Interviewer: The target is a type II toxin-antitoxin system RelE/ParE family toxin from Alphaproteobacteria, possibly one domain of it: MKVRFSRQARADLAEITAVISRDNPRRAETYTDELEAACTGLSDTPEAFQVFRRRNGQEIRRRPYGNYVILYRINGRHVDILRIIHGARNYQRLFPPPA

The starting binder is a nanobody, numbered sequentially along its chain: QVQLVESGGGLVQAGGSLRLSCAASRSISSDYSIGWYRQAPGKQRELVADILDEDFIEYADSVKGRFTIARDNAKNTAYLQMNSLKPEDTAVYYCNALDTSKRGPQLWGQGTQVTVSS

The predicted pose of the binder on its target:
């Protein structure tokens, strides 16, 4: 399966790198690589992690990784990485049910 | 080389509507997400709307409920319908195509001016 990164997920990765870089620039680079590998590795095991939310006929799944949560979906032949968010944030407001 | 060309900008009264178009020179189907950014004088460029596909669309809070993004992959075109325009929406609007690979490039259009008079 092909892995696609949403605009928001790429922005999330850049923000994570910037935050970690304040204290340890080398660690920020290696940690970002680990997060990206956790994302791209979902192409091998796309159904391995629990469904976080169902909406509009789509299942949004979550993969924990360290202090972060990867939110993704399986969309036909793609795994779409939707967001990468610190686990302490209120990410449950994302992807609300249709009104 | 993919080129993006925006159109549909102009002058409009507050409360009015405009539809921006972003035409790509070649196919940018599922390999790209399409976004609209805007930049007012003296301000930072901000993301206004983004579409990966019809099931994953995001808007800035300042435009939710007023703006609608869509794409027509058969025509290699994305649209931004802007309703209930306000003077604070005045900006240059830029189309952006972002390769969905983990570190793929982004492509920018030249921008189209939107001016909303009170």
């Amino acid at each position: 399966m092909k892995v696609r990164f949403s605009r928001q997920a790429r922005a999330d990765l850049a923000e994570i790198t910037a935050v970690i870089s304040r204290d340890n620039p080398r660690r920020a680079e290696t940690y970002t690589d680990e997060l990206e590998a956790a994302c791209t590795g979902l192409s091998d095991t796309p159904e391995a992690f629990q469904v976080f939310r169902r909406r509009n006929g789509q299942e949004i799944r979550r993969r924990p990784y360290g202090n972060y949560v990867i939110l993704y979906r399986i969309n036909g032949r793609h795994v779409d990485i939707l967001r990468i968010i610190h686990g302490a944030r209120n990410y449950q407001r994302l992807f609300p049910p249709p009104a | 080389q993919v080129q993006l060309v925006e159109s549909g900008g102009g002058l409009v009264q507050a409360g009015g509507s405009l539809r921006l178009s972003c035409a790509a020179s070649r196919s940018i189907s599922s390999d790209y997400s399409i976004g609209w950014y805007r930049q007012a004088p003296g301000k930072q460029r901000e993301l206004v709307a983004d579409i990966l596909d019809e099931d994953f669309i995001e808007y800035a809070d300042s435009v939710k409920g007023r703006f609608t993004i869509a794409r027509d992959n058969a025509k290699n075109t994305a649209y931004l319908q802007m309703n209930s325009l306000k003077p604070e929406d005045t900006a240059v609007y830029y189309c952006n195509a972002l390769d969905t690979s983990k570190r793929g490039p982004q492509l920018w259009g030249q921008g189209t001016q939107v001016t909303v008079s009170s």

Where do they meet?

Designer: At an arginine-rich patch spanning the target's first strand, the helix after it, and neighbouring strands. Every structure and binding effect we discuss is computed, not measured.

Interviewer: The first design makes Thr100Ile and Gly104Tyr in CDR3. Thr100 lies against target Arg4 and pairs backbones with Phe5; Gly104's backbone hydrogen-bonds to target Arg10.

Designer: Computed binding goes down. Ile100 gains a backbone bond to Arg10 but loses the Phe5 pairing, and Tyr104 makes no lasting contact. The added bulk may displace the loop.

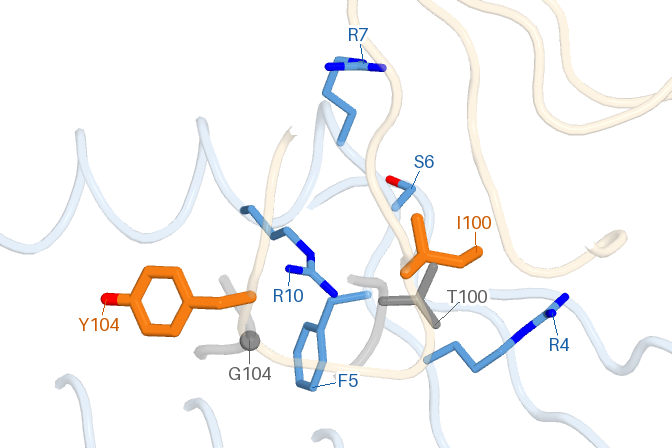
Thr100Ile and Gly104Tyr near target Arg4, Phe5 and Arg10, with old side chains gray, new ones orange and target residues blue. Throughout, dashed lines are the polar contacts of just the one model drawn; some don't hold up in repeat predictions, and the text doesn't count them.

Interviewer: Back at the start, what about Thr100Asn with Arg103Lys? Arg103, in CDR3, forms salt bridges with target Asp33 and Glu36.

Designer: That is a far poorer predicted binder. Asn100 hydrogen-bonds to Phe5's backbone, but the backbone pairing and Arg4 packing disappear. Lys103 reaches only Glu36, perhaps because lysine spans carboxylates less readily than arginine.

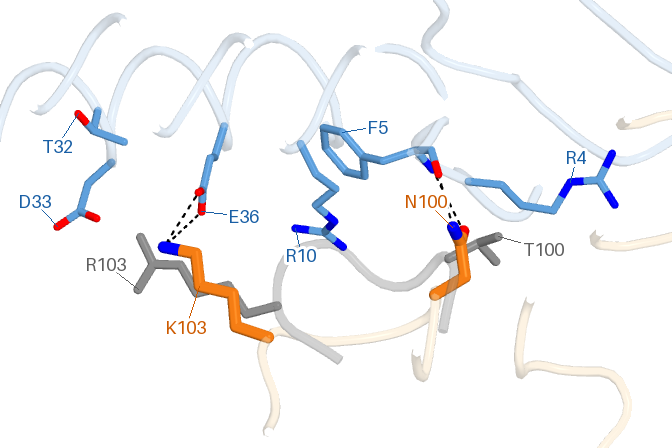
Arg103Lys and Thr100Asn near target Arg4, Phe5, Asp33 and Glu36.

Interviewer: In CDR2, Leu52 rests on target Arg4 and Asp80, and Glu58 on target Gln8. What do Leu52Phe and Glu58Met do?

Designer: They are predicted to boost binding, and this becomes the working design. Phe52 additionally covers target Phe5 and Ser6, while Met58 stays against Gln8. Broader packing could explain it, as could replacing a charge that had no salt-bridge partner.

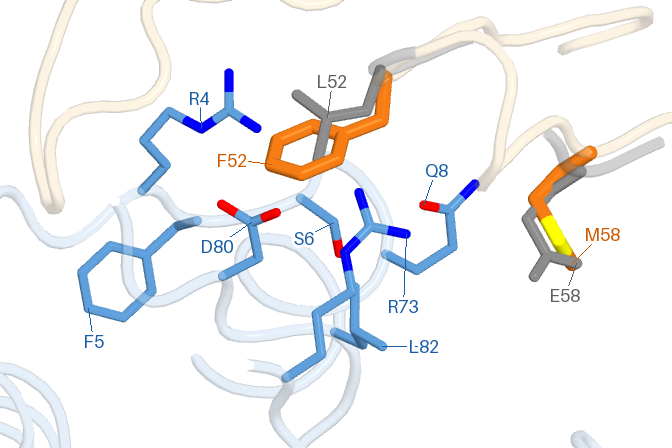
Leu52Phe and Glu58Met near target Arg4, Phe5, Ser6, Gln8 and Asp80.

Interviewer: Next come Gly35Gln and Arg103Lys. Gly35, in CDR1, only grazes target Arg7; Arg103 bridges target Asp33 and Glu36.

Designer: Computed binding drops sharply. The complex has no reliable predicted arrangement, so contacts cannot tell us why. Glutamine might crowd a space that glycine leaves open.

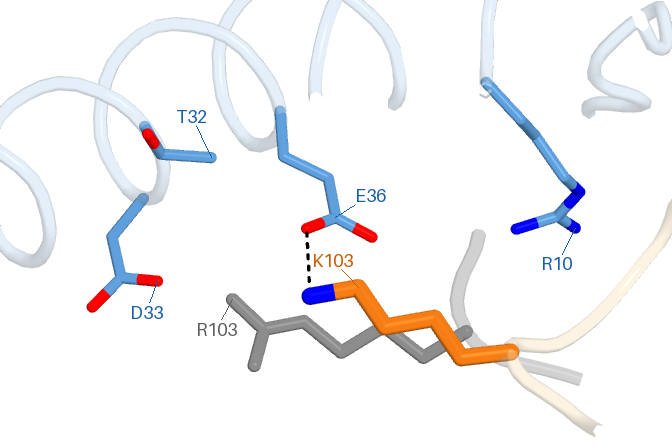
Arg103Lys near target Arg10, Asp33 and Glu36.

Interviewer: And Phe52Leu with Thr100Val? Phe52 covers target Arg4, Phe5, Ser6 and Asp80, while Thr100 has its Arg4 packing and Phe5 pairing.

Designer: This is a better predicted binder and the new working design, retaining Met58. Leu52 now only brushes the target. Val100 keeps the backbone pairing, packs against Arg4, Phe5 and Ser6, and bonds to Arg10 through its backbone. Valine has threonine's shape with a methyl replacing the hydroxyl, which plausibly suits close packing along this strand.

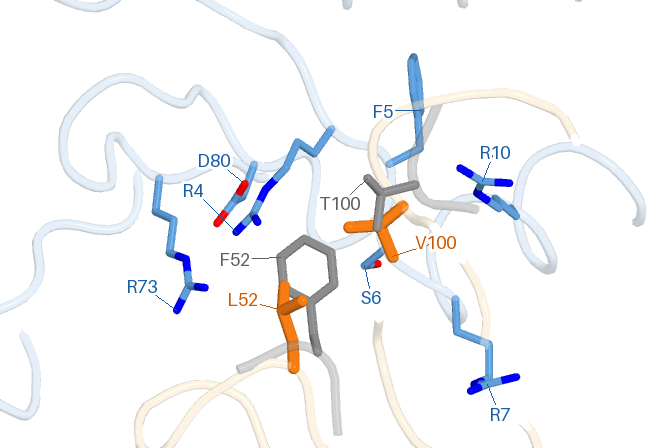
Thr100Val and Phe52Leu near target Arg4, Phe5, Ser6, Arg10 and Asp80.

Interviewer: From there, take Met58Glu and Val100Asn. Met58 leans on target Gln8, and Val100 has the contacts you just described.

Designer: Computed binding falls a long way, and the binder shifts. Glu58 moves to target Ser6 and Arg7's backbone. Asn100 again bonds to Phe5 without the backbone pairing, suggesting that an amide substitutes poorly for a compact, branched side chain.

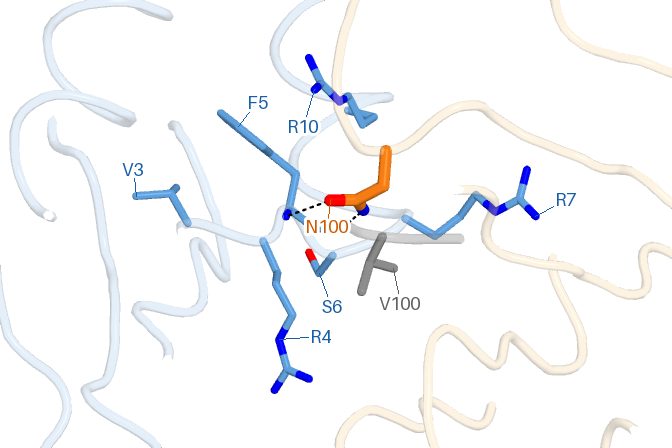
Val100Asn near target Arg4, Phe5, Ser6 and Arg10.

Interviewer: What about Asp50Tyr and Ser101Tyr? Asp50, in CDR2, salt-bridges target Arg7 and hydrogen-bonds to Gln8. Ser101, in CDR3, sits against target Lys2 and Arg4.

Designer: The pair is predicted to diminish binding greatly. Tyr50 still touches both partners, and Tyr101 adds target Val3, but the Arg7 salt bridge goes, as do binder Asp31's bridges to Lys2 and Arg4. Extra packing apparently cannot replace those charge pairs.

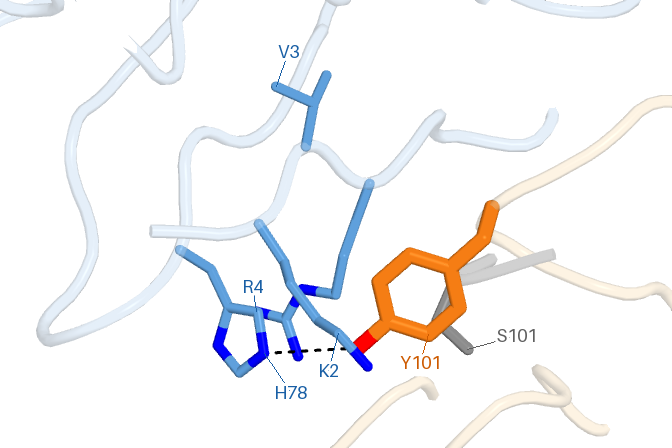
Ser101Tyr near target Lys2, Val3 and Arg4.

Interviewer: Now Asp55Leu and Asn96Tyr. Asp55, in CDR2, packs against and hydrogen-bonds to target Gln58; Asn96, in CDR3, hydrogen-bonds to target Arg7.

Designer: The result is a much poorer predicted binder, with no trustworthy placement on the target. Both mutations enlarge small polar residues, but there are no contacts to explain the loss.

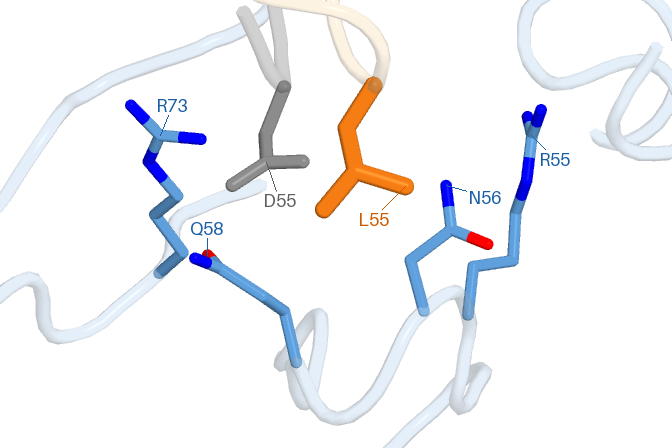
Asp55Leu near target Asn56, Gln58 and Arg73.

Interviewer: Suppose Asp55Ser replaces that Gln58 partner, alongside Phe56Gly. Phe56, also in CDR2, nestles against target Ser6, Gln8, Leu82 and Phe95.

Designer: Computed binding goes down steeply. Ser55 finds hydrogen bonds to target Arg73 and Asn75, but Gly56 merely skims Arg73. Leaving the hydrophobic Leu82 and Phe95 uncovered is a likely cost.

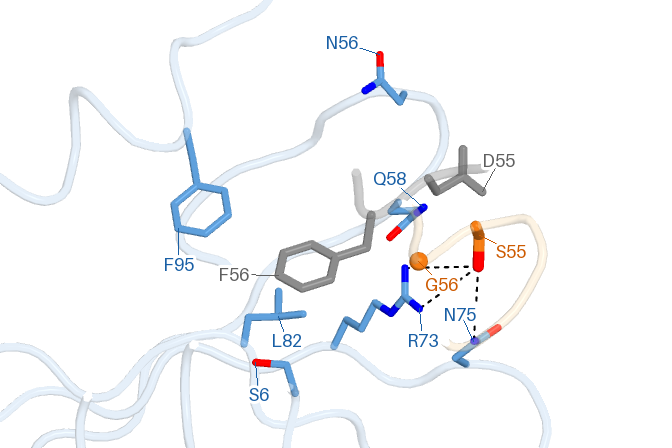
Asp55Ser and Phe56Gly near target Gln58, Arg73, Asn75, Leu82 and Phe95.

Interviewer: How about Asp55Gly, again changing the Gln58 partner, with Asp99Asn? Asp99, in CDR3, bonds to target Arg10 through its backbone.

Designer: They are predicted to diminish binding. Asn99 preserves that bond, while Gly55 hardly reaches Gln58. Each mutation removes a negative charge, which may matter beside such a basic surface.

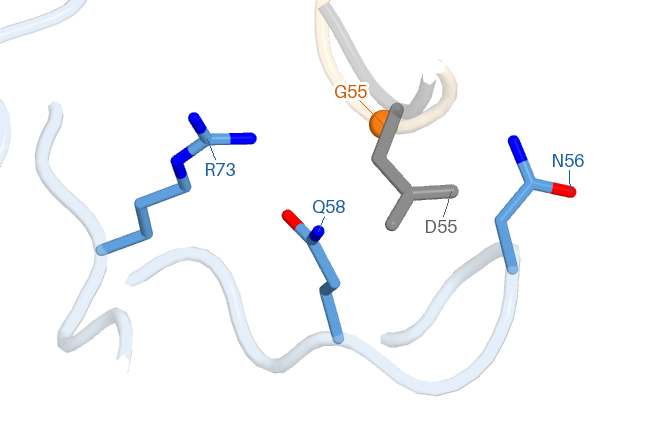
Asp55Gly near target Asn56, Gln58 and Arg73.

Interviewer: Then Ile34Leu and Asp99Met. Ile34, in CDR1, has only a glancing contact with target Arg7, and Asp99 has its backbone bond to Arg10.

Designer: Computed binding is far lower. Both contacts survive, so they don't explain it. Elsewhere, binder Ser30 and Asp31 let go of target Arg4, which may reflect an indirect disturbance of CDR1.

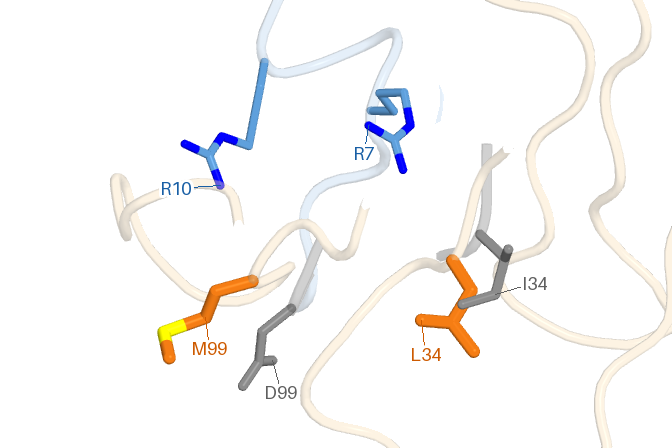
Asp99Met and Ile34Leu near target Arg7 and Arg10.

Interviewer: What happens with Ser30Gln and Phe56Val? Ser30's backbone, in CDR1, bonds to target Arg4, and Phe56 spans target Ser6, Gln8, Leu82 and Phe95.

Designer: They make a far poorer predicted binder. Gln30 scarcely meets Arg4, and Val56 keeps only Leu82. Valine is hydrophobic, but probably too small to cover what the ring does.

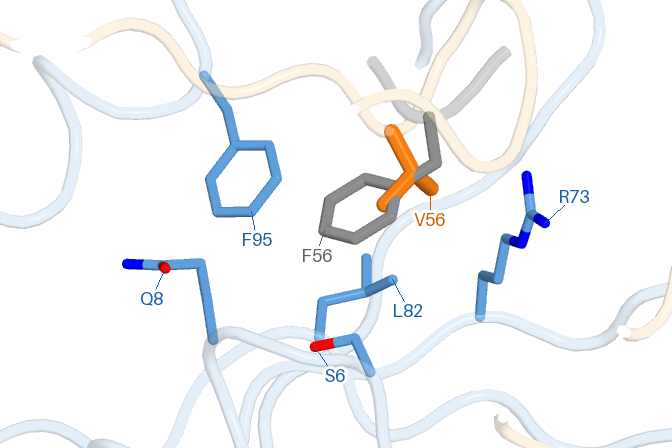
Phe56Val near target Ser6, Gln8, Leu82 and Phe95.

Interviewer: Consider Asp55Tyr and Leu98Glu. Asp55 bonds to target Gln58, and Leu98, in CDR3, lies against target Arg7 and Arg10.

Designer: Computed binding plunges, even though Glu98 forms salt bridges with both arginines. It loses the packing on Arg10, and Tyr55 rests on target Asn56 and Gln58 without a hydrogen bond. Perhaps the new bridges cannot repay those losses and the cost of taking glutamate out of water.

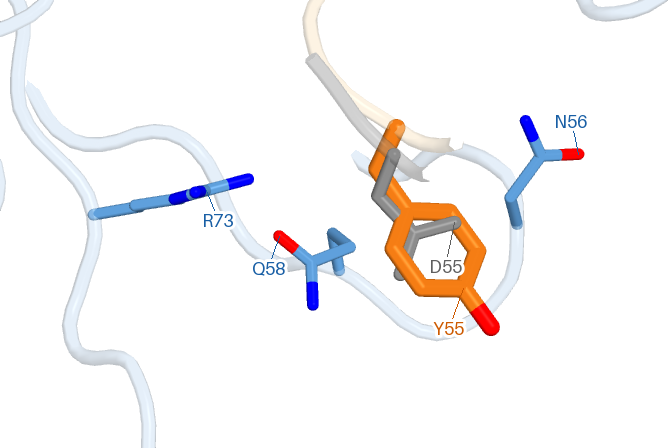
Asp55Tyr near target Asn56, Gln58 and Arg73.

Interviewer: And Asn96Gln with Lys102Gln, both in CDR3? Asn96 hydrogen-bonds to target Arg7, and Lys102's backbone to target Arg10.

Designer: These are predicted to diminish binding severely. Both glutamines keep those bonds, Gln96 adds a backbone bond to Arg7, and binder Val100 slips off target Ser6. That hardly accounts for so large a drop.

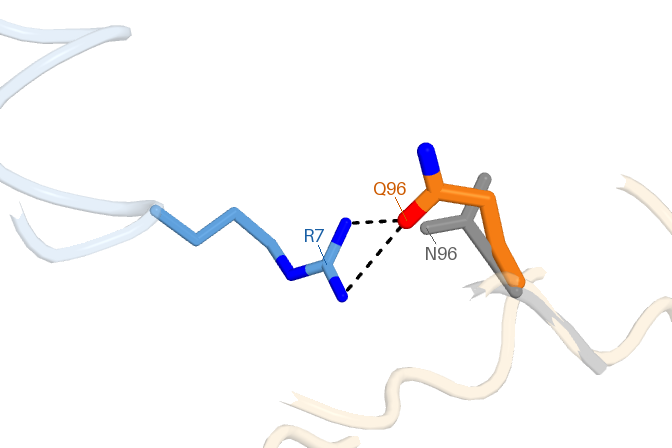
Asn96Gln near target Arg7.

Interviewer: Take Ile34Trp and Asp50Asn. Ile34 just brushes target Arg7, while Asp50 salt-bridges it and hydrogen-bonds to Gln8.

Designer: Again we get a much poorer predicted binder. Asn50 keeps the packing and the Gln8 bond but, like tyrosine earlier, cannot form the salt bridge. That points to the charge, although Trp34, still hardly touching Arg7, could also strain the nanobody's fold.

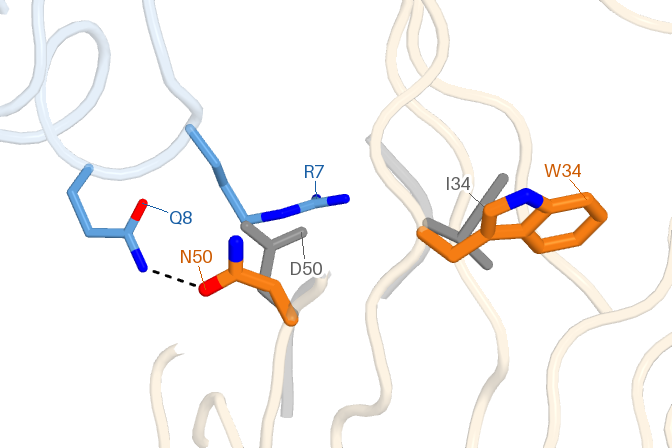
Asp50Asn and Ile34Trp near target Arg7 and Gln8.

Interviewer: What of Phe56Tyr and Asp99Pro? Phe56 contacts target Ser6, Gln8, Leu82 and Phe95; Asp99's backbone bonds to target Arg10.

Designer: Computed binding goes down. Tyr56 retains only Ser6 and Leu82, and Pro99 loses the Arg10 bond. The hydroxyl may reposition the ring, and proline may restrict the loop.

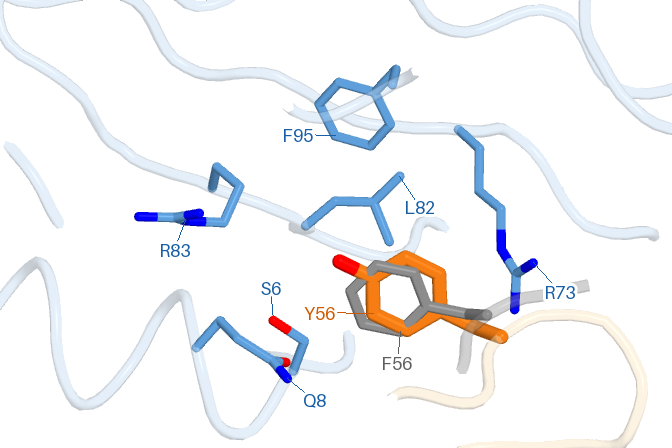
Phe56Tyr near target Ser6, Gln8, Leu82 and Phe95.

Interviewer: Which design comes out best overall?

Designer: The one carrying Glu58Met and Thr100Val, a better predicted binder than the start, with a confidently modelled interface: QVQLVESGGGLVQAGGSLRLSCAASRSISSDYSIGWYRQAPGKQRELVADILDEDFIMYADSVKGRFTIARDNAKNTAYLQMNSLKPEDTAVYYCNALDVSKRGPQLWGQGTQVTVSS

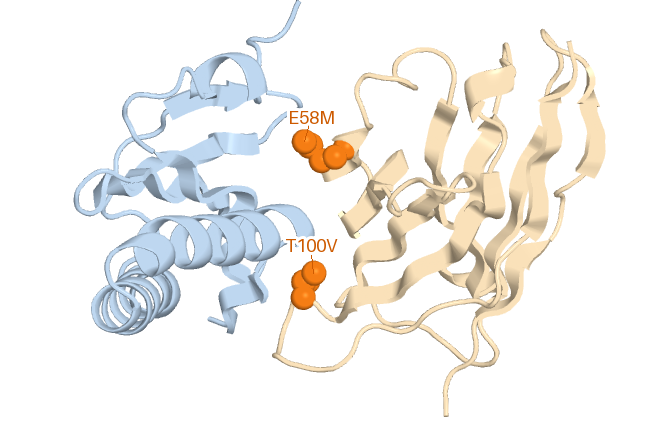
The final complex, with the target pale blue, the binder pale orange and the side chains that differ from the start as orange spheres.

Interviewer: So what does this target want from a binder?

Designer: The mutations come in pairs, so individual preferences are inferences. The predictions favor acidic binder residues facing the target's basic ones: Asp50 at Arg7, Asp31 at Lys2 and Arg4, and Asp53 at Arg73. They also favor small polar partners, Asp55 for target Gln58 and Asn96 for Arg7, and a CDR3 backbone free to bond with target Phe5 and Arg10.

Among these, they favor well-fitted nonpolar side chains: compact Val100 along the first strand, Phe56 over target Leu82 and Phe95, Met58 against Gln8, and Leu98 against Arg7 and Arg10. They disfavor removing the aspartates at binder positions 50, 55 and 99, shrinking Phe56, placing asparagine at 100, and adding bulk at 34, 35 or 96.